# Minibinder design against PTS sugar transporter subunit IIA

The target is PTS sugar transporter subunit IIA from Pseudomonadota.

Target sequence: MLLKDYISEKGVIFATSVSSKKRALELLSESLAQQHSDLTKNKVLDALLAREKLGSTGLGKGIAIPHCRLAEIENIYAAMLKLDEGVEFESADGLAVNFLFCMVVPENAEDEQLQLLSGLAKLLGNDQVRQSIEKCSHAECLYNLLCQGPERLVS

Starting binder: MSERAKELYKKIRKILKKALKNGYPEAESYLMDVDEDYVILPHFSDEANEKAFEKLLELFEKKYENQ

Predicted starting complex, target first:
């Protein structure tokens, strides 16, 4: 299972900072809607915010994996946001988030979704991977690191 | 994942499965959300796992078990 099947370099966003958790999610939603005609910014943002109400998707160590399920889409879509200055995200360890990997999935894709999320969480939970993410300064660097490198998402 | 987190997860799923049988179809979506957390959170922190599932248990007990 490879991330390159779900994201392109166009899905990688860099910003200096954002004013809020909601603004970070809005940037990700805008990117996804610009890339995929079957998504709208507001539907994605509303679904991401609804998921956050069950508990922050900020996992700790500066990482968030915002995610949601949408009806009437057939594909898994992803986008990344890297921030120079972290944003308050109500993360599990109380630290600001500076890297967000967002996923939007079809309803009823339970097994494939779980395998992908588990692999992504394992990848981003790795200290060496996070250190490499911190060193990236442009979209191609992040894309190659996470999507086209020799490493694979395994569950 | 700690044994406590595994216990909380199982308890949450039982509540949600019962809610689904009792005519609350949104519980299917919540089951998916809980299962996603179960595979994500162990890669980051055991303490975060327990706190997240304690919060979810409280939420779903209030939503489906307070009658």
């Amino acid at each position: 299972m490879l991330l390159k099947d779900y994201i392109s370099e166009k899905g990688v966003i860099f910003a200096t900072s954002v004013s809020s958790k909601k603004r970070a999610l809005e940037l990700l939603s805008e990117s996804l809607a610009q890339q995929h005609s079957d998504l709208t910014k507001n539907k994605v943002l509303d679904a991401l915010l609804a998921r956050e109400k069950l508990g922050s998707t900020g996992l700790g160590k500066g990482i968030a994996i915002p995610h949601c399920r949408l009806a009437e889409i057939e594909n898994i879509y992803a986008a990344m946001l890297k921030l120079d200055e972290g944003v308050e995200f109500e993360s599990a360890d109380g630290l600001a988030v500076n890297f967000l990997f967002c996923m939007v999935v079809p309803e009823n894709a339970e097994d494939e979704q779980l395998q992908l999320l588990s692999g992504l969480a394992k990848l981003l939970g790795n200290d060496q991977v996070r250190q490499s993410i911190e060193k990236c300064s442009h979209a191609e660097c992040l894309y190659n690191l996470l999507c086209q490198g020799p490493e694979r998402l395994v569950s | 994942m700690s044994e406590r987190a595994k216990e909380l997860y199982k308890k949450i799923r039982k509540i949600l499965k019962k809610a689904l049988k009792n005519g609350y179809p949104e519980a299917e979506s919540y089951l998916m959300d809980v299962d996603e957390d179960y595979v994500i959170l162990p890669h980051f922190s055991d303490e975060a796992n327990e706190k997240a599932f304690e919060k979810l248990l409280e939420l779903f007990e209030k939503k489906y078990e307070n009658q």

Every structure and binding outcome here is predicted by computation, not measured.

## 1. L56M, L59V, E65L

Computationally, the binder carrying L56M, L59V and E65L binds better than the starting design and becomes the running best. All lie in binder helix 3. Val59 settles against target Leu54, which the leucine only grazed, and binder Phe60 joins it, while Met56 loosens its contact there. Position 65 stays clear of the target. Better burial of Leu54 may explain the gain, though no mutation is isolated.

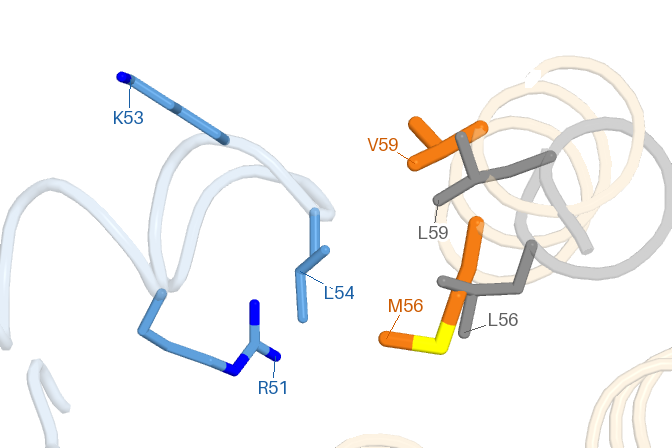
L56M and L59V near target Arg51, Lys53 and Leu54, with old side chains gray, new ones orange and target residues blue. Each close-up shows one of several predicted models, with close polar atoms joined by dashes; the text follows the consensus of the predictions, so the two can differ.

## 2. S29W, E36H, V39Q

What S29W, E36H and V39Q do is sharply reduce predicted binding. No reliable complex emerges. In the running best, these helix 2 positions hydrogen-bond to target Arg69 (Ser29), form a salt bridge with it (Glu36), and rest on target Leu114 and Ser118 (Val39). Added bulk, lost charge and added polarity could each contribute.

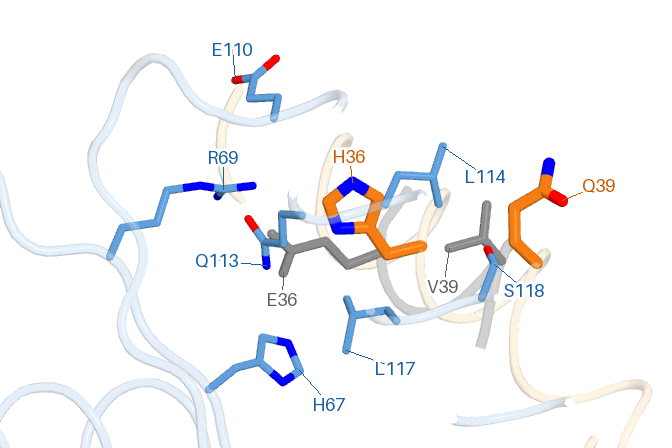
E36H and V39Q near target His67, Arg69, Leu114 and Ser118.

## 3. D33Y, H43M, F44I

Here is the prediction for D33Y, H43M and F44I: binding is far down. Tyr33 reaches more of the target but gives up the salt bridge to Arg69, and binder Ser29 loses its hydrogen bonds there. Met43 drops the hydrogen bond to target Ser118's backbone. Ile44, in a binder loop, retains only target Leu59 from the broad hydrophobic patch that phenylalanine covered.

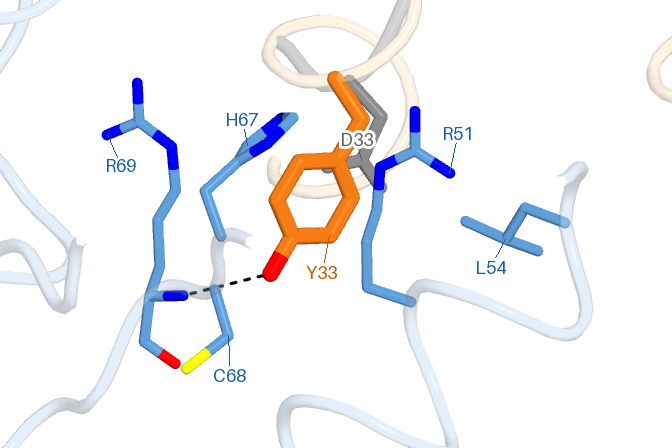
D33Y with target Arg51, Leu54, His67, Cys68 and Arg69.

## 4. V59K

The model sees V59K as a large loss for binding. Lys59 still lies against target Leu54 and adds a hydrogen bond to target Lys53's backbone, so the contacts do not explain the drop. A positive charge may be unwelcome beside this leucine and the basic residues around it.

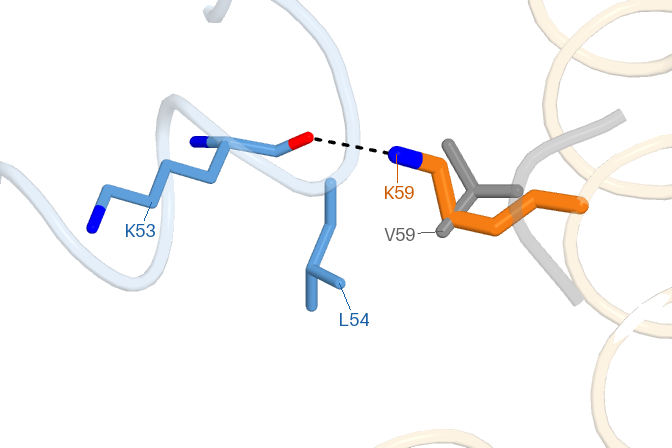
V59K beside target Lys53 and Leu54.

## 5. E36F, H43Y, V59K

Binding-wise, the E36F, H43Y, V59K mutant is predicted to be badly impaired. Phe36 gains nonpolar contacts but forfeits the salt bridge to target Arg69 and hydrogen bonds to target His67 and Gln113. Tyr43 still hydrogen-bonds to target Ser118, while binder Lys59 and Tyr30 leave target Leu54. V59K is costly alone, so the other mutations cannot be judged separately.

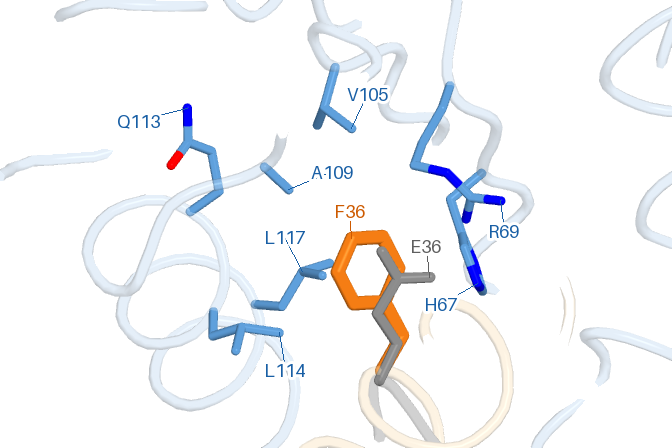
E36F among target His67, Arg69, Val105, Leu114 and Leu117.

## 6. D35A, I40V, M56T

Computationally, the binder carrying D35A, I40V and M56T compares very unfavorably with the running best. Positions 35 and 56 only skim the target before and after, and Val40 keeps isoleucine's partners, target Leu59, Leu117 and Ala121. The contacts offer little explanation, though valine may fill that hydrophobic patch less completely.

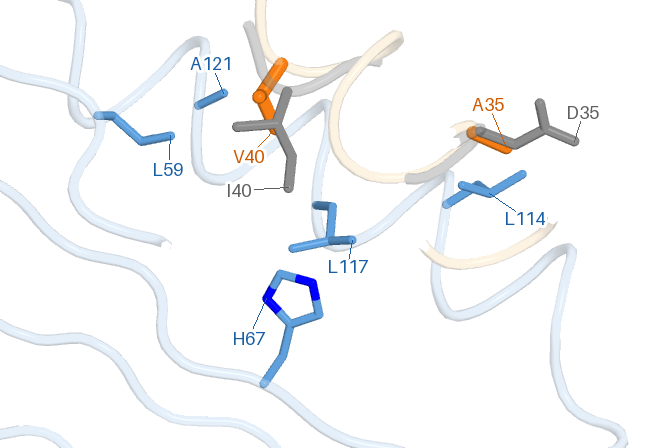
I40V and D35A near target Leu59, Leu114, Leu117 and Ala121.

## 7. V39N

What V39N does is greatly weaken modelled binding. Asn39 stays against target Leu114 but loses valine's contact with Ser118 on the same target helix. A polar amide is probably a poor substitute for a compact hydrocarbon here.

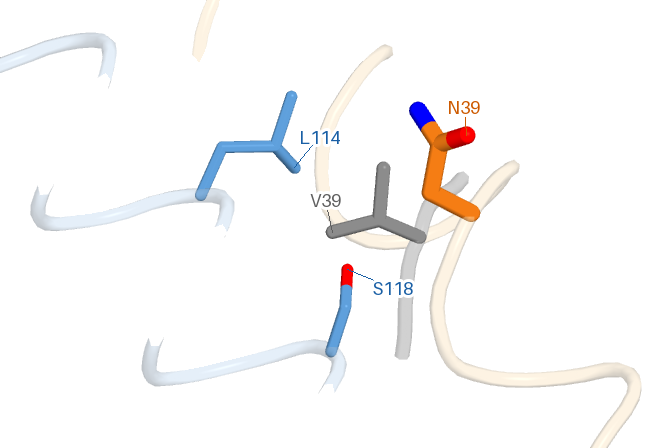
V39N beside target Leu114 and Ser118.

## 8. S29D, D37K, I40V

Here is the computed call for S29D, D37K and I40V: binding is down. Lys37 replaces a salt bridge to target Arg51 with a like-charge encounter, while Val40 keeps the same partners. The binder shifts: Asp29 no longer hydrogen-bonds to target Arg69, and binder Asp33 and Glu36 switch their salt bridges from Arg69 to Arg51. Losing the hold on Arg69 plausibly contributes.

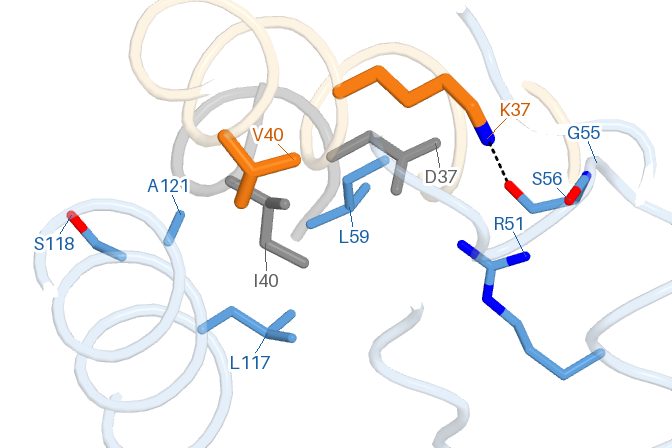
I40V and D37K near target Arg51, Ser56, Leu59 and Leu117.

## 9. S29Y, H43Y, M56D

As predicted here, S29Y, H43Y and M56D amount to a heavy loss for binding. The model cannot place this mutant with confidence. Larger rings replace the hydrogen-bonding Ser29 and His43, which engaged target Arg69 and Ser118, and a charge replaces the methionine near target Leu54. Any of these could be responsible.

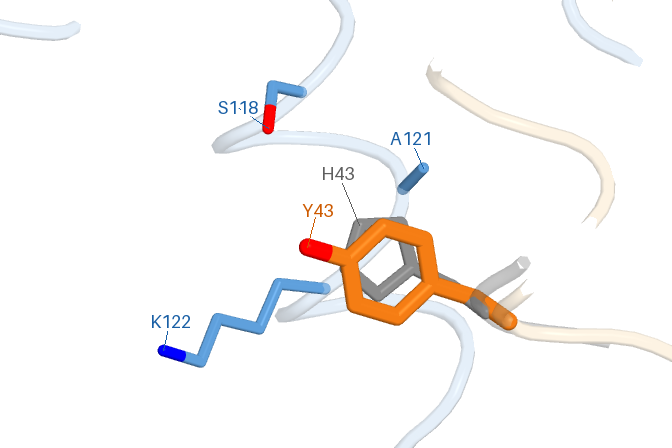
H43Y near target Ser118, Ala121 and Lys122.

## 10. Y30I, V39L, A48H

For predicted binding, the Y30I, V39L, A48H mutant is severely impaired. Its placement is uncertain, so only the old contacts are informative. Tyr30 covered target Leu54, Val39 fitted against target Leu114 and Ser118, and Ala48 brushed target Leu59 and Ala92. The larger residues at 39 and 48 may crowd those surfaces.

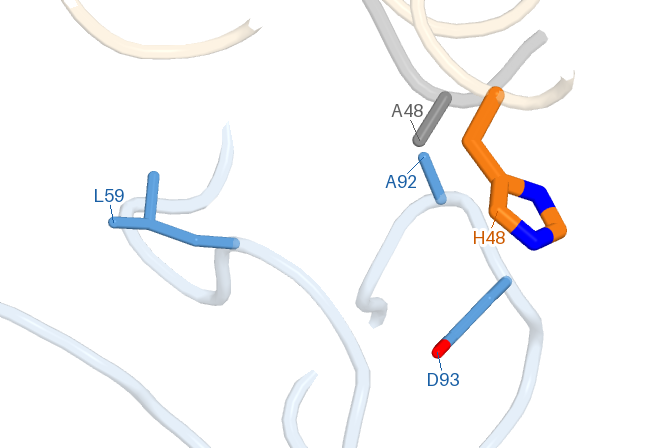
A48H near target Leu59, Ala92 and Asp93.

## 11. E36R, I40L, F44L

Computationally, the binder carrying E36R, I40L and F44L binds far worse than the running best. No trustworthy arrangement is found. Arg36 reverses the charge that paired with target Arg69, and the leucines reshape the side chains that covered target Leu59 and Ala121. Repulsion and poorer fit are both plausible.

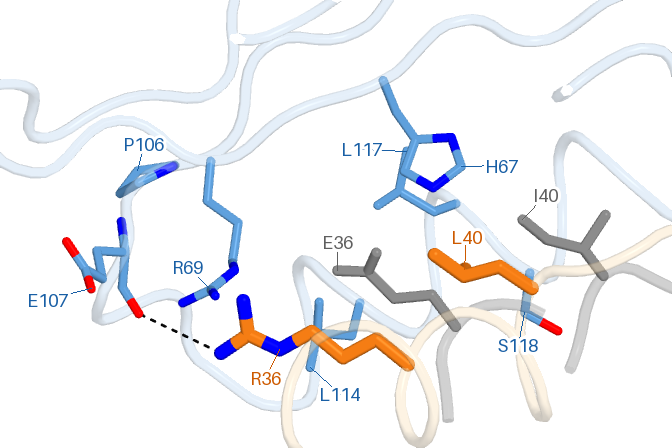
E36R and I40L near target His67, Arg69, Leu114 and Leu117.

## 12. A48V

What A48V does is boost predicted binding, and this mutant becomes the running best. In binder helix 3, valine makes firm contact with target loop residues Leu59 and Ala92, which alanine scarcely reached. Its extra methyl groups probably fill a small gap. Elsewhere, binder His43 adds a hydrogen bond to target Ser118 and Met56 closes on target Leu54, although Phe44 leaves target Ile63.

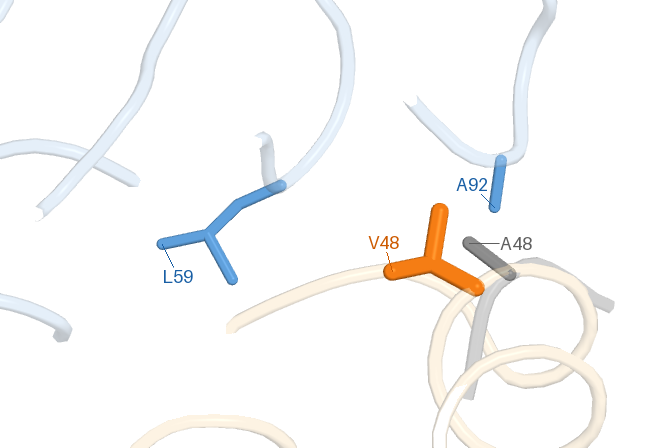
A48V beside target Leu59 and Ala92.

## 13. V39I

Here is the prediction for V39I: binding is steeply down. Isoleucine keeps valine's partners, target Leu114 and Ser118, but binder His43, a helical turn away, loses its hydrogen bonds to Ser118. The extra carbon may push the helices slightly apart, which suggests that size matters here as well as hydrophobicity.

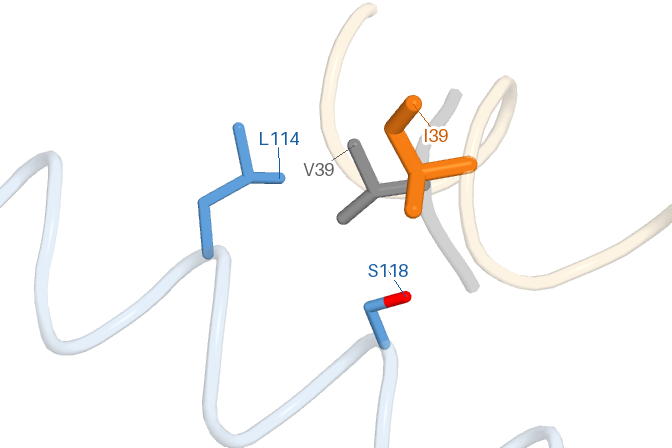
V39I beside target Leu114 and Ser118.

## 14. D33K, V39W, F44Y

The model sees D33K, V39W and F44Y as a major loss for binding. It gives no dependable complex. Lys33 reverses the charge facing target Arg69, Trp39 brings great bulk to an apparently tight site, and Tyr44 adds a hydroxyl where phenylalanine met target Leu59 and Leu124. Their effects cannot be separated.

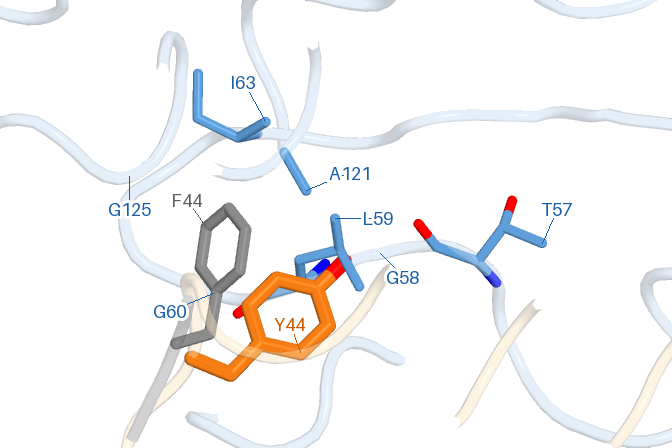
F44Y, laid onto the earlier design's pose, near target Leu59, Ile63, Ala121 and Gly125.

## 15. V39F, H43W, E47L

Binding-wise, the V39F, H43W, E47L mutant is computed to be strongly impaired. Its position on the target is unresolved. Glu47 had no lasting target contact, whereas Val39 and His43 both met the target helix at Ser118. Large aromatics may not fit there.

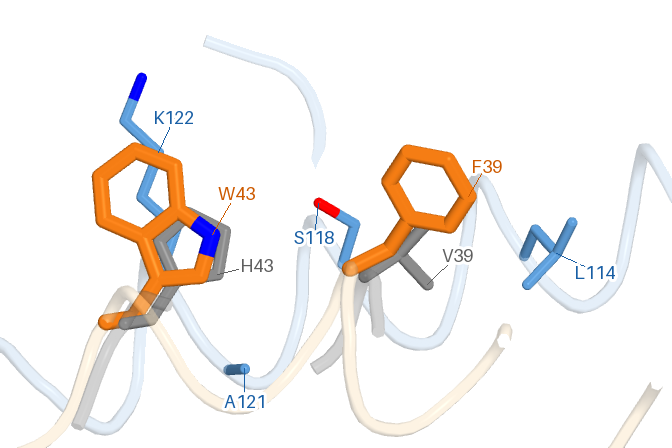
H43W and V39F near target Leu114, Ser118, Ala121 and Lys122.

## 16. E36H, D37L, V48L

Computationally, the binder carrying E36H, D37L and V48L falls far short of the running best. His36 and Leu37 surrender the salt bridges to target Arg69 and Arg51, respectively. Leu48 leaves target Leu59 and lies against Ala92 and Asp93, and binder Asp33, Val39 and Ile40 also lose contacts. Both charge pairing and fit appear to suffer.

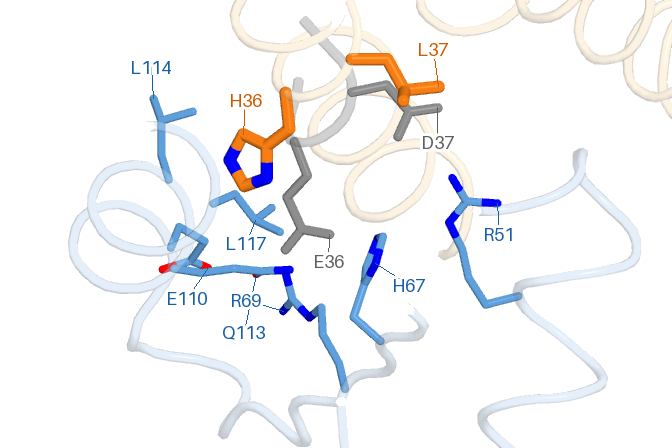
E36H and D37L near target Arg51, His67, Arg69 and Gln113.

## 17. D33I

What D33I does is cut predicted binding substantially. Ile33 lies against target Arg51 and Leu54 but cannot form aspartate's salt bridge to Arg69. Binder Ser29 also loses its hydrogen bonds to that arginine, as it did in the mutant containing D33Y. Asp33 probably holds Arg69 in position for Ser29.

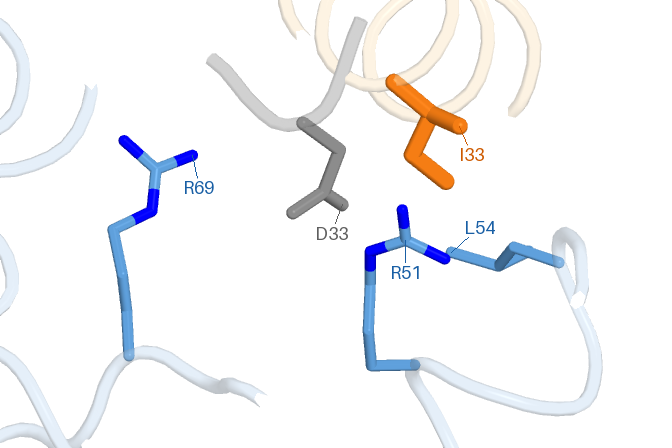
D33I with target Arg51, Leu54 and Arg69.

## 18. I40V

Here is the modelled call for I40V: binding is far down. Valine still touches target Leu59, Leu117 and Ala121, but binder His43 loses its hydrogen bonds to target Ser118. Removing a carbon may underfill the patch and alter how helix 2 sits. This mutation may also have contributed to the losses in mutants 6 and 8.

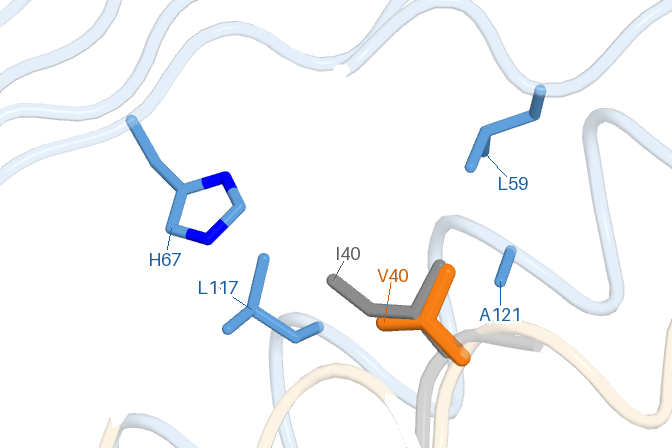
I40V with target Leu59, His67, Leu117 and Ala121.

## Final design

The overall best is mutant 12, carrying A48V, L56M, L59V and E65L. Its interface is modelled with confidence, and its predicted binding is far better than the starting design's.

Final binder: MSERAKELYKKIRKILKKALKNGYPEAESYLMDVDEDYVILPHFSDEVNEKAFEKMLEVFEKKYLNQ

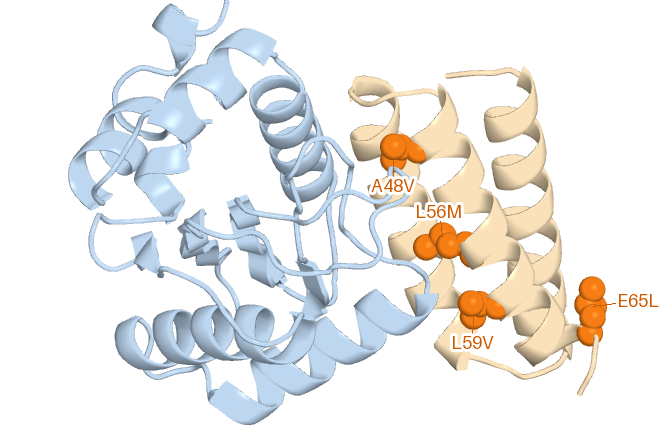
The whole final complex, with the target pale blue, the binder pale orange and side chains that differ from the start as orange spheres.

## What the target wants

The predictions favor an acidic face on binder helix 2: Asp33 and Glu36 pair with target Arg69, supported by Ser29, and Asp37 pairs with target Arg51. Every mutant that removes or reverses one of these charges does worse, though only Asp33 is tested alone.

They also favor precisely sized nonpolar side chains. Val39 suits target Leu114 and Ser118, Ile40 suits target Leu59, Leu117 and Ala121, and Val48 suits target Leu59 and Ala92. Beside them, binder His43 hydrogen-bonds to target Ser118 and Phe44 covers the patch around target Leu124, although both are changed only in combination. Binder Tyr30, Met56, Val59 and Phe60 give target Leu54 a hydrophobic cover.

At the binder's interface, the predictions argue against lysine at 59, a polar or larger residue at 39, a smaller one at 40, and trading a salt bridge for extra nonpolar contact.